# Reshaping a nanobody against a bacterial VWA domain-containing protein

A phenylalanine sits in a loop near the end of the target, a bacterial VWA domain-containing protein, and the starting nanobody gathers around its ring. The site continues along the preceding helix, which mixes glutamates with small hydrophobic residues.

Target sequence: MKKDYLHICVVLDASGSMDHLTQTTQNTFDEFLETQRKFPGKTVFDLFQFSDEVKHLIQKTDLSAVSRKLMSDYVCGGMTAMNDAICTAIDTLGEMFASMPDSERPEKVLVAILTDGEENASQYFSAADVKQKIEHQKNVYSWEFMFLAANQDSVIQGEQIGLAPKDCFDFHANMSGLGTVKEALVERCCAIRTFPDDKNQ

Starting nanobody: QVQLQESGGGLVQAGGSLRLSCAASGSISSLVIYGWYRQAPGKEREFVAAIASNGSTRYADSVKGRFTISRDNAKNTVYLQMNSLKPEDTAVYYCAVFDVEELLKGYWGQGTQVTVSS

Co-folded model of the target and the binder:
């Protein structure tokens, strides 16, 4: 694996309930990405958004090679196909890394899931499928996961998909709450880059 | 800017306990991660434990289950509770603080000696 390579994947709710926060969410994530550009080494970003369906909006983008704002195509509407989005993101990243020589694969992977609602539209994957995939990537490949949930108990929802309470974060669906999301992401990425893996915790 | 002062080190018998403290002073950001590191003579400095502002912790495998890191944000103080101490834990222990938005910037204390006798 390549040292000092962090691969960041965001799985982002784009359902209708997120519509009033579209610009705030775009700004929050563009600001987060700007903080990540300051770190040495390689940082690559992927974004999957979900509503009725899953879209891979931002693909394998090296943050050192692109300085423009990346979130402008994020738009909201529709339902919440969260299980399909998480599984699609895991499978897509896994296939992408499997096609690389081992020396080029990311040493560290973070998958952050942000939603303001419960699953209601997935057609291909169940919560059990999500749990199996998350647990496999955590236990075999030491991928790190965050579950950030508005207007619900993130620990209860995260447990159903295989996440420990320490990886689950509540926020309010407003500008202040998205500010706390940015802080949580920045802090987690700093910890991931700076400290050894804390496997099975 | 930021100054760190460790205390609580000393000589202890194997199987015993010590509690290290690190008081931070100066201009401290609200988004910091505290860490404990240690260095035995002739060895590289190694990670021991870290605690984030949200209370999340990380531990080196060699101390997991025996050491507990905690923080008191009102006092800008971090603690390391060390239980079931072994001679292999003998080292100078350093406190560090990292600003999560400042690249590679960390502030380090001067260290406190911990000696575990058999």
């Amino acid at each position: 694996m390549k040292k000092d390579y962090l691969h960041i994947c965001v799985v982002l709710d784009a359902s209708g309930s997120m519509d009033h926060l579209t610009q705030t969410t775009q700004n929050t994530f563009d600001e987060f990405l700007e903080t990540q550009r300051k770190f040495p080494g390689k940082t690559v970003f992927d974004l999957f958004q979900f509503s009725d369906e899953v879209k891979h909006l931002i693909q394998k983008t090296d943050l050192s090679a692109v300085s423009r704002k990346l979130m402008s195509d994020y738009v909201c509407g529709g339902m919440t196909a969260m299980n399909d989005a998480i599984c699609t993101a895991i499978d897509t990243l896994g296939e992408m890394f499997a096609s690389m020589p081992d020396s080029e694969r990311p040493e560290k992977v973070l998958v952050a899931i942000l939603t303001d609602g419960e699953e209601n539209a997935s057609q291909y994957f169940s919560a059990a499928d999500v749990k199996q995939k998350i647990e496999h990537q955590k236990n075999v490949y030491s991928w790190e996961f965050m579950f950030l949930a508005a207007n619900q108990d993130s620990v209860i929802q995260g447990e159903q998909i295989g996440l420990a309470p320490k990886d689950c974060f509540d926020f309010h669906a407003n500008m202040s709450g998205l500010g706390t999301v940015k802080e949580a992401l920045v802090e987690r990425c700093c910890a991931i880059r700076t400290f050894p893996d804390d496997k099975n915790q | 800017q930021v100054q760190l002062q460790e205390s609580g080190g000393g000589l202890v018998q194997a199987g015993g306990s010590l509690r290290l403290s690190c008081a931070a002073s100066g201009s401290i950001s609200s988004l910091v991660i505290y860490g404990w590191y240690r260095q035995a003579p002739g060895k590289e400095r190694e990670f021991v434990a870290a605690i984030a502002s949200n209370g999340s912790t990380r531990y080196a495998d060699s101390v997991k289950g025996r050491f507990t890191i905690s923080r008191d944000n009102a006092k800008n103080t971090v603690y390391l509770q060390m239980n079931s101490l072994k001679p292999e834990d003998t080292a100078v222990y350093y406190c560090a603080v990292f600003d999560v938005e400042e690249l590679l910037k960390g502030y380090w204390g001067q260290g406190t000696q911990v000696t575990v006798s058999s």

Every complex described here is a computed model, and every outcome is a prediction rather than a measurement. Residues are numbered sequentially along each chain, not by an antibody scheme. Each mutant is made from, and compared with, the incumbent, meaning the best design so far.

## CDR2 and the target helix

The first mutant carries Ala50→Tyr and Ser56→Asp in the nanobody's CDR2. Ala50 rests against that target phenylalanine, Phe195, while Ser56 only grazes target Lys166. The pair is predicted to weaken binding, so the starting design stays. Tyr50 reaches target Ala191 as well as Phe195, and Asp56 forms a salt bridge with target Arg188, but the nanobody's Arg58 loses Ala191 and Phe195. The bulky tyrosine may crowd it out.

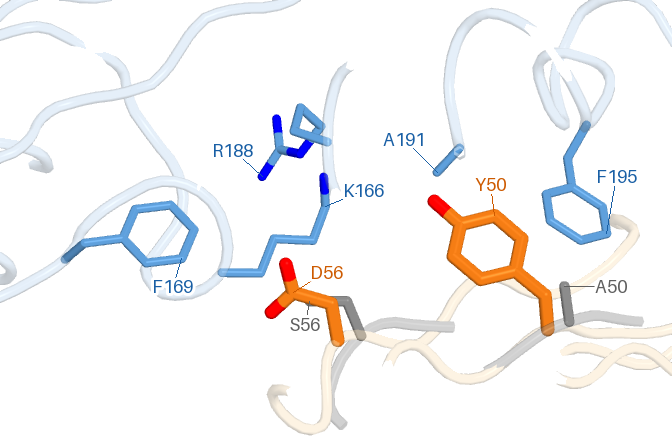
Ala50→Tyr and Ser56→Asp, with old side chains gray, new ones orange, and target residues, including Arg188, Ala191 and Phe195, blue. In every panel, a dashed line is a polar contact in that particular model; the text counts only contacts that most of the models share.

Asn54→Phe replaces a CDR2 residue that just brushes target Phe169 and Glu187. Predicted affinity rises, and this mutant becomes the incumbent. Phe54 lies against target Phe169, Thr180, Glu183, Ala184 and Glu187, with a backbone hydrogen bond to Glu187. The ring probably buries a surface that asparagine leaves open.

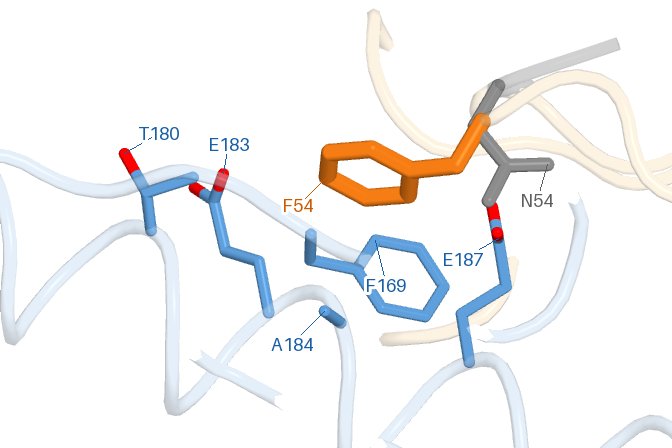
Asn54→Phe with target Phe169, Thr180, Glu183, Ala184 and Glu187.

Next, Leu31→Arg in CDR1 accompanies Phe54→Val. Leu31 leans on target Glu183 and Glu187, both part of Phe54's patch. This mutant ranks worse. The pose shifts, both new residues make only glancing contact, and the nanobody's Ile33 and Val100 lose helix contacts. Valine is probably too short for the patch, and arginine finds no salt bridge despite the nearby glutamates.

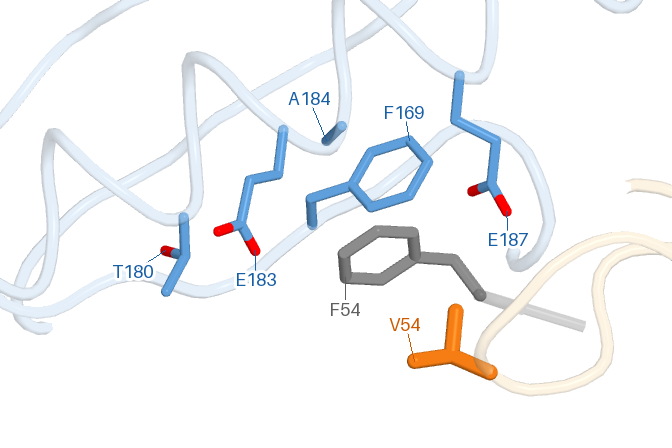
Phe54→Val with target Phe169, Thr180, Glu183, Ala184 and Glu187.

## The contacts of CDR1, CDR2 and CDR3

Thr57→Tyr changes a CDR2 residue that skims target Asp198, and its partner Leu103→Met changes a CDR3 residue touching target Lys38 and Phe39. Predicted binding is essentially unchanged, and the incumbent stays. Tyr57 picks up target Lys166, while Met103 keeps only Phe39. The gain and loss may cancel, or both may matter little.

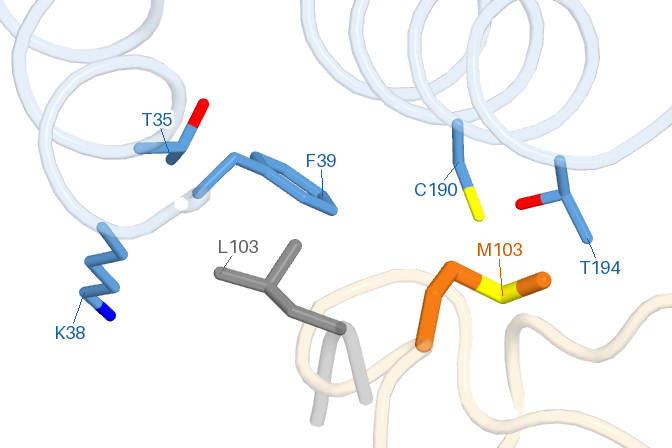
Leu103→Met with target residues including Lys38 and Phe39.

Leu31→Phe, alone, enlarges the side chain lying against target Glu183 and Glu187. It is predicted to impair binding. Phe31 retains only Glu183, and framework Lys64 loses its hydrogen bond to the backbone of target Lys199. A rigid ring seems to fit here less well than leucine.

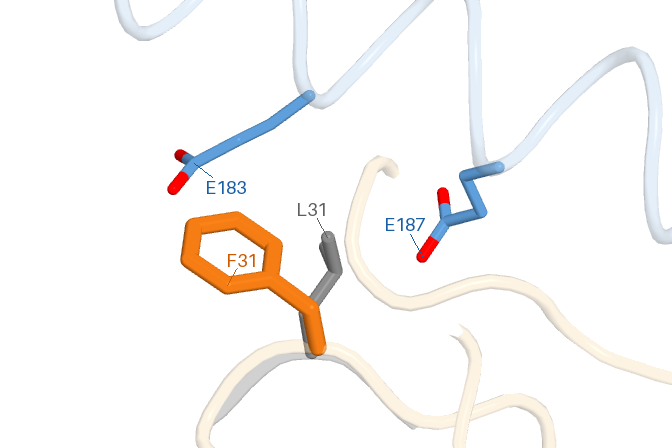
Leu31→Phe with target Glu183 and Glu187.

In CDR3, Phe98→Ser replaces a ring that meets target Phe195. Predicted affinity falls. Ser98 makes no lasting contact with the target, presumably because it is too small and polar to cover this hydrophobic spot.

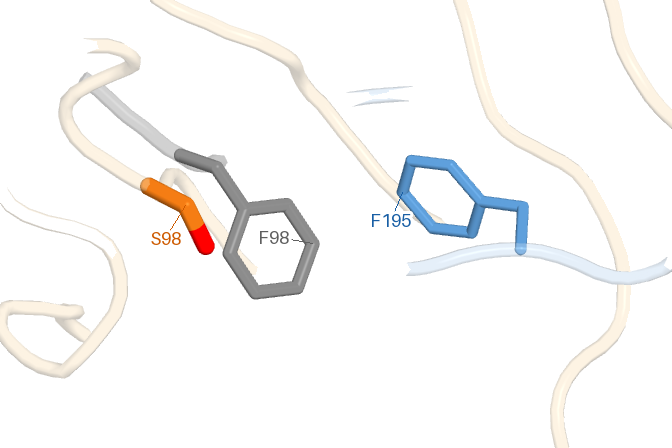
Phe98→Ser with target Phe195.

Arg58→Gly comes with Leu103→Phe. Arg58, in CDR2, forms a salt bridge with target Glu144 and lies along Ala191, Phe195 and Asp198, close to the like charge of target Arg188. Leu103 touches target Lys38 and Phe39. The mutant ranks far worse and cannot be placed reliably on the target. Losing arginine's charge and long side chain is a plausible cause, although Phe103 may contribute.

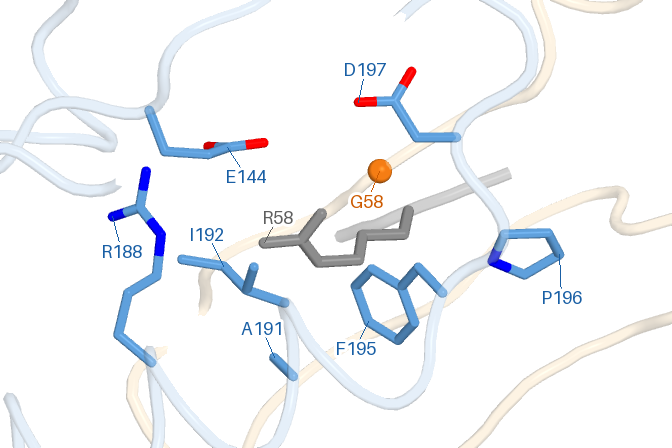
Arg58→Gly with target residues including Glu144, Arg188, Ala191 and Phe195.

Leu103→Thr and Leu104→Gly shrink neighboring CDR3 residues, the first touching target Lys38 and Phe39, the second target Pro40. Together they are predicted to strengthen binding, and both join Phe54 in the incumbent. Thr103 contacts Lys38, Phe39 and now Pro40, while Gly104 has no stable partner. Less bulk or a more flexible backbone may let the loop settle, but neither substitution can be credited alone.

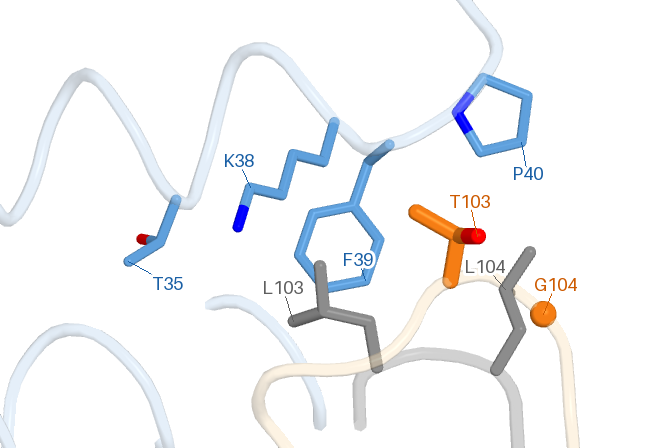
Leu103→Thr and Leu104→Gly with target Thr35, Lys38, Phe39 and Pro40.

The next mutant combines Leu31→Val, beside target Glu183 and Glu187, with Arg58→Ser, at the residue linking target Glu144, Ala191 and Phe195. It is predicted to be severely damaging, and no trustworthy binding geometry emerges. Both mutants lacking Arg58 thus fare alike, which implicates the arginine without isolating it.

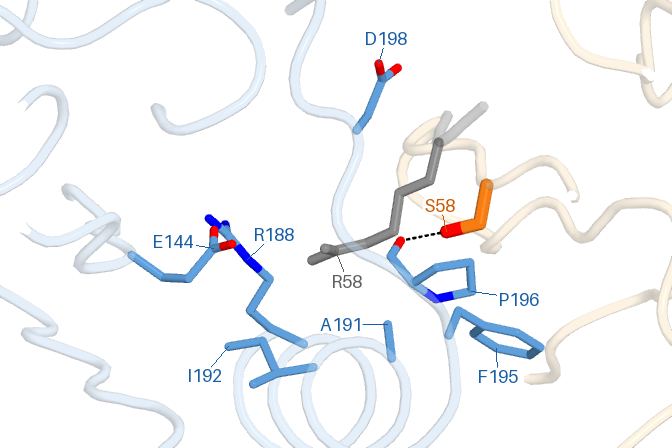
Arg58→Ser with target residues including Glu144, Arg188, Ala191 and Phe195.

## Along the helix and into the Phe195 loop

Phe98→Val shortens a residue that now touches both target Thr194 and Phe195. Predicted affinity falls sharply. Val98 keeps both contacts, framework Tyr37 gains Phe195, and Arg58 gains target Ile192, while Phe54 loses target Phe169. These modest changes do not explain so large a drop.

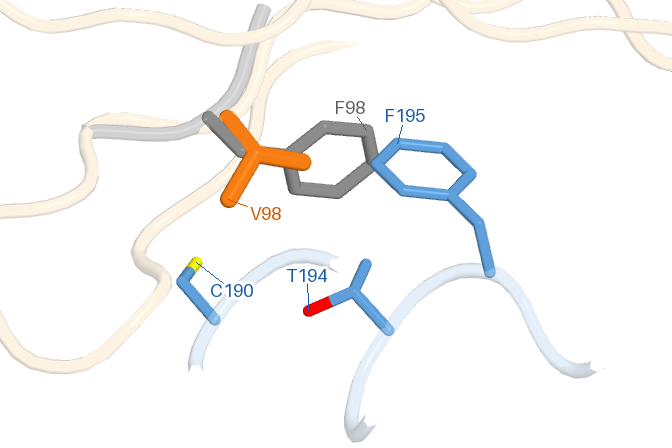
Phe98→Val with target Cys190, Thr194 and Phe195.

Phe54→Asn restores the original residue where the ring spans target Phe169 and the helix. The reversion ranks worse. Asn54 once more merely skims Phe169 and Glu187, supporting the idea that the ring helps by covering this patch.

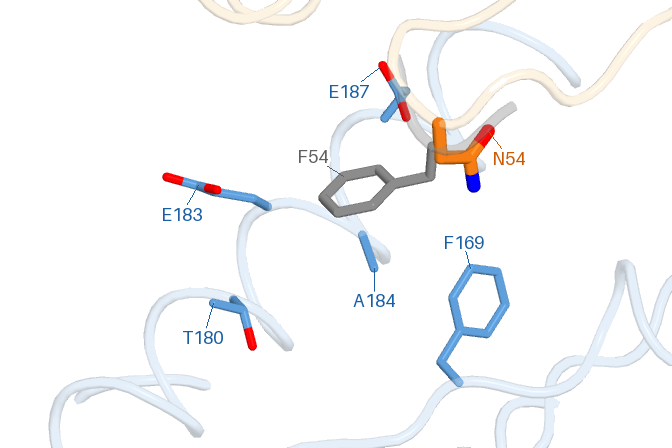
Phe54→Asn with target Phe169, Thr180, Glu183, Ala184 and Glu187.

Tyr59→Trp alters a CDR2 residue in faint contact with target Asp198, while Thr103→Leu alters the one against target Lys38, Phe39 and Pro40. The pair is predicted to be tolerated, without gain, and is not kept. Trp59 finds no steady partner, and Leu103 holds only Phe39. Elsewhere, Arg58 gains a hydrogen bond to the backbone of target Pro196, perhaps offsetting Lys64's lost salt bridge with Asp198. Threonine does not appear essential at 103.

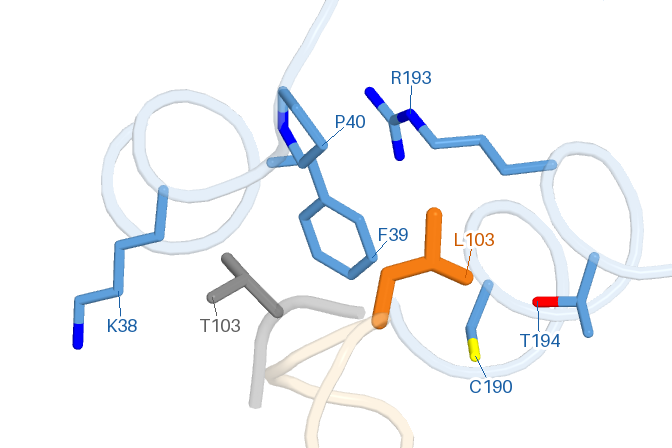
Thr103→Leu with target residues including Lys38, Phe39 and Pro40.

Leu31→Ile and, in CDR2, Ala52→Ser change residues that both touch target Glu187, with Leu31 also meeting Glu183. This mutant is predicted to weaken binding. Ile31 keeps its partners and Ser52 adds a hydrogen bond to Glu187, but Phe54 loses its own backbone bond to that glutamate and its contact with target Thr180. The new hydroxyl may compete with an existing interaction.

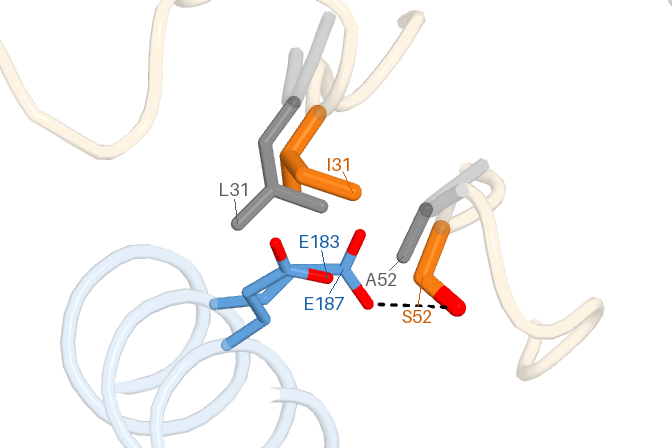
Leu31→Ile and Ala52→Ser with target Glu183 and Glu187.

Leu31→Gly removes the side chain beside target Glu183 and Glu187, and Phe98→Ile replaces the ring against target Thr194 and Phe195. The combination ranks worse. Gly31 has no persistent contact and Ile98 retains only Phe195, so reduced packing at either site could be responsible.

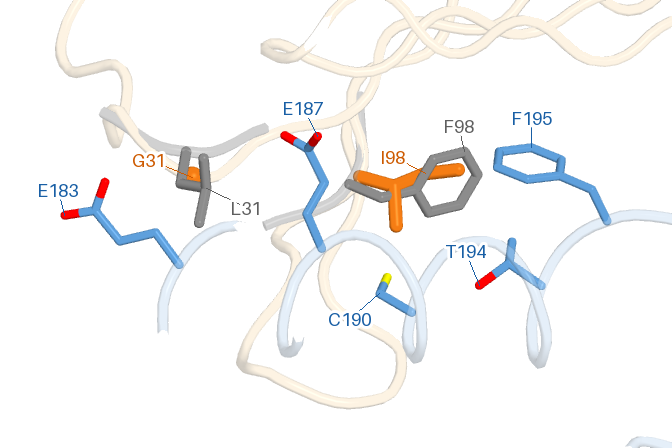
Phe98→Ile and Leu31→Gly with target Glu183, Glu187, Cys190, Thr194 and Phe195.

Phe98→Val is now paired with Gly106→Ala, also in CDR3. Phe98 touches target Thr194 and Phe195, whereas Gly106 has no regular contact with the target. The pair is predicted to improve binding and enters the incumbent. Val98 touches Thr194, Tyr37 meets Phe195, and Ala106 stays off the target. Because valine alone ranks far worse against the same incumbent, the difference lies with Ala106. The contacts do not show why, but alanine may restrict the loop to a shape that suits valine.

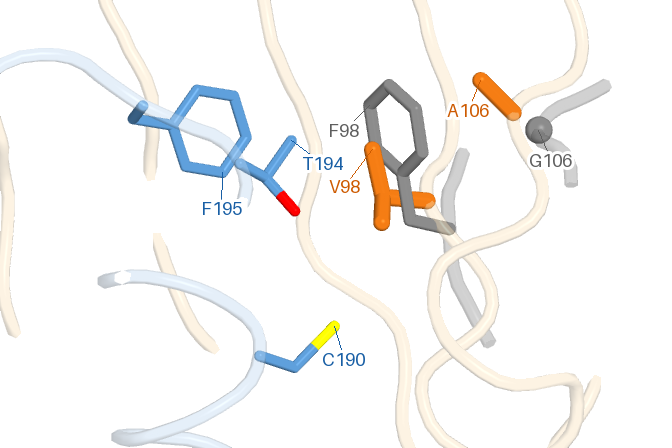
Phe98→Val and Gly106→Ala with target Cys190, Thr194 and Phe195.

Ile33→Val in CDR1 accompanies Ser53→Val in CDR2. Ile33 nestles among target Glu187, Cys190, Ala191 and Phe195, and Ser53 hydrogen-bonds to Glu187 through both backbone and side chain. Predicted affinity falls steeply, and the nanobody's placement becomes uncertain. The missing hydroxyl, the shorter hydrophobic side chain, or both may be responsible.

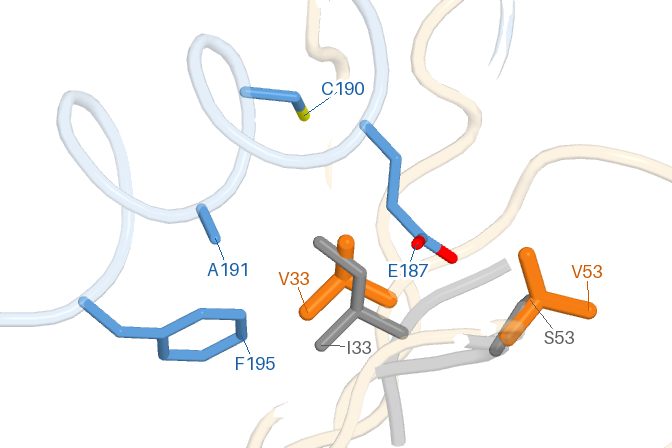
Ile33→Val and Ser53→Val with target Glu187, Cys190, Ala191 and Phe195.

## The whole interface

The best design carries Asn54→Phe, Phe98→Val, Leu103→Thr, Leu104→Gly and Gly106→Ala. It ranks far better than the start, with a confidently modeled interface.

Final nanobody: QVQLQESGGGLVQAGGSLRLSCAASGSISSLVIYGWYRQAPGKEREFVAAIASFGSTRYADSVKGRFTISRDNAKNTVYLQMNSLKPEDTAVYYCAVVDVEETGKAYWGQGTQVTVSS

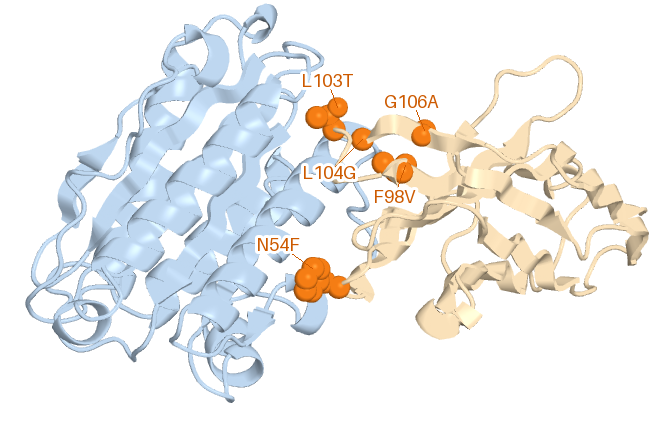
The final complex, with the target pale blue, the nanobody pale orange, and side chains that differ from the start as orange spheres.

Along the target helix, the predictions favor an aromatic ring at nanobody position 54, leucine at 31, and intact hydrogen bonds from Ser53 and the Phe54 backbone to target Glu187. Around target Phe195, they favor a largely hydrophobic cradle of Ile33, Tyr37, Phe47 and a small Ala50, with Arg58 reaching target Glu144. In CDR3, they favor the compact Thr103 and Gly104 pair, though 103 appears permissive, and either phenylalanine at 98 or, better, valine together with Ala106.

The predictions disfavor asparagine at 54, phenylalanine at 31, and serine or unaccompanied valine at 98. Paired substitutions also suggest avoiding bulk at 50, the loss of Arg58 or Ser53, a shorter residue at 33, and new polar contacts that come at the expense of existing ones.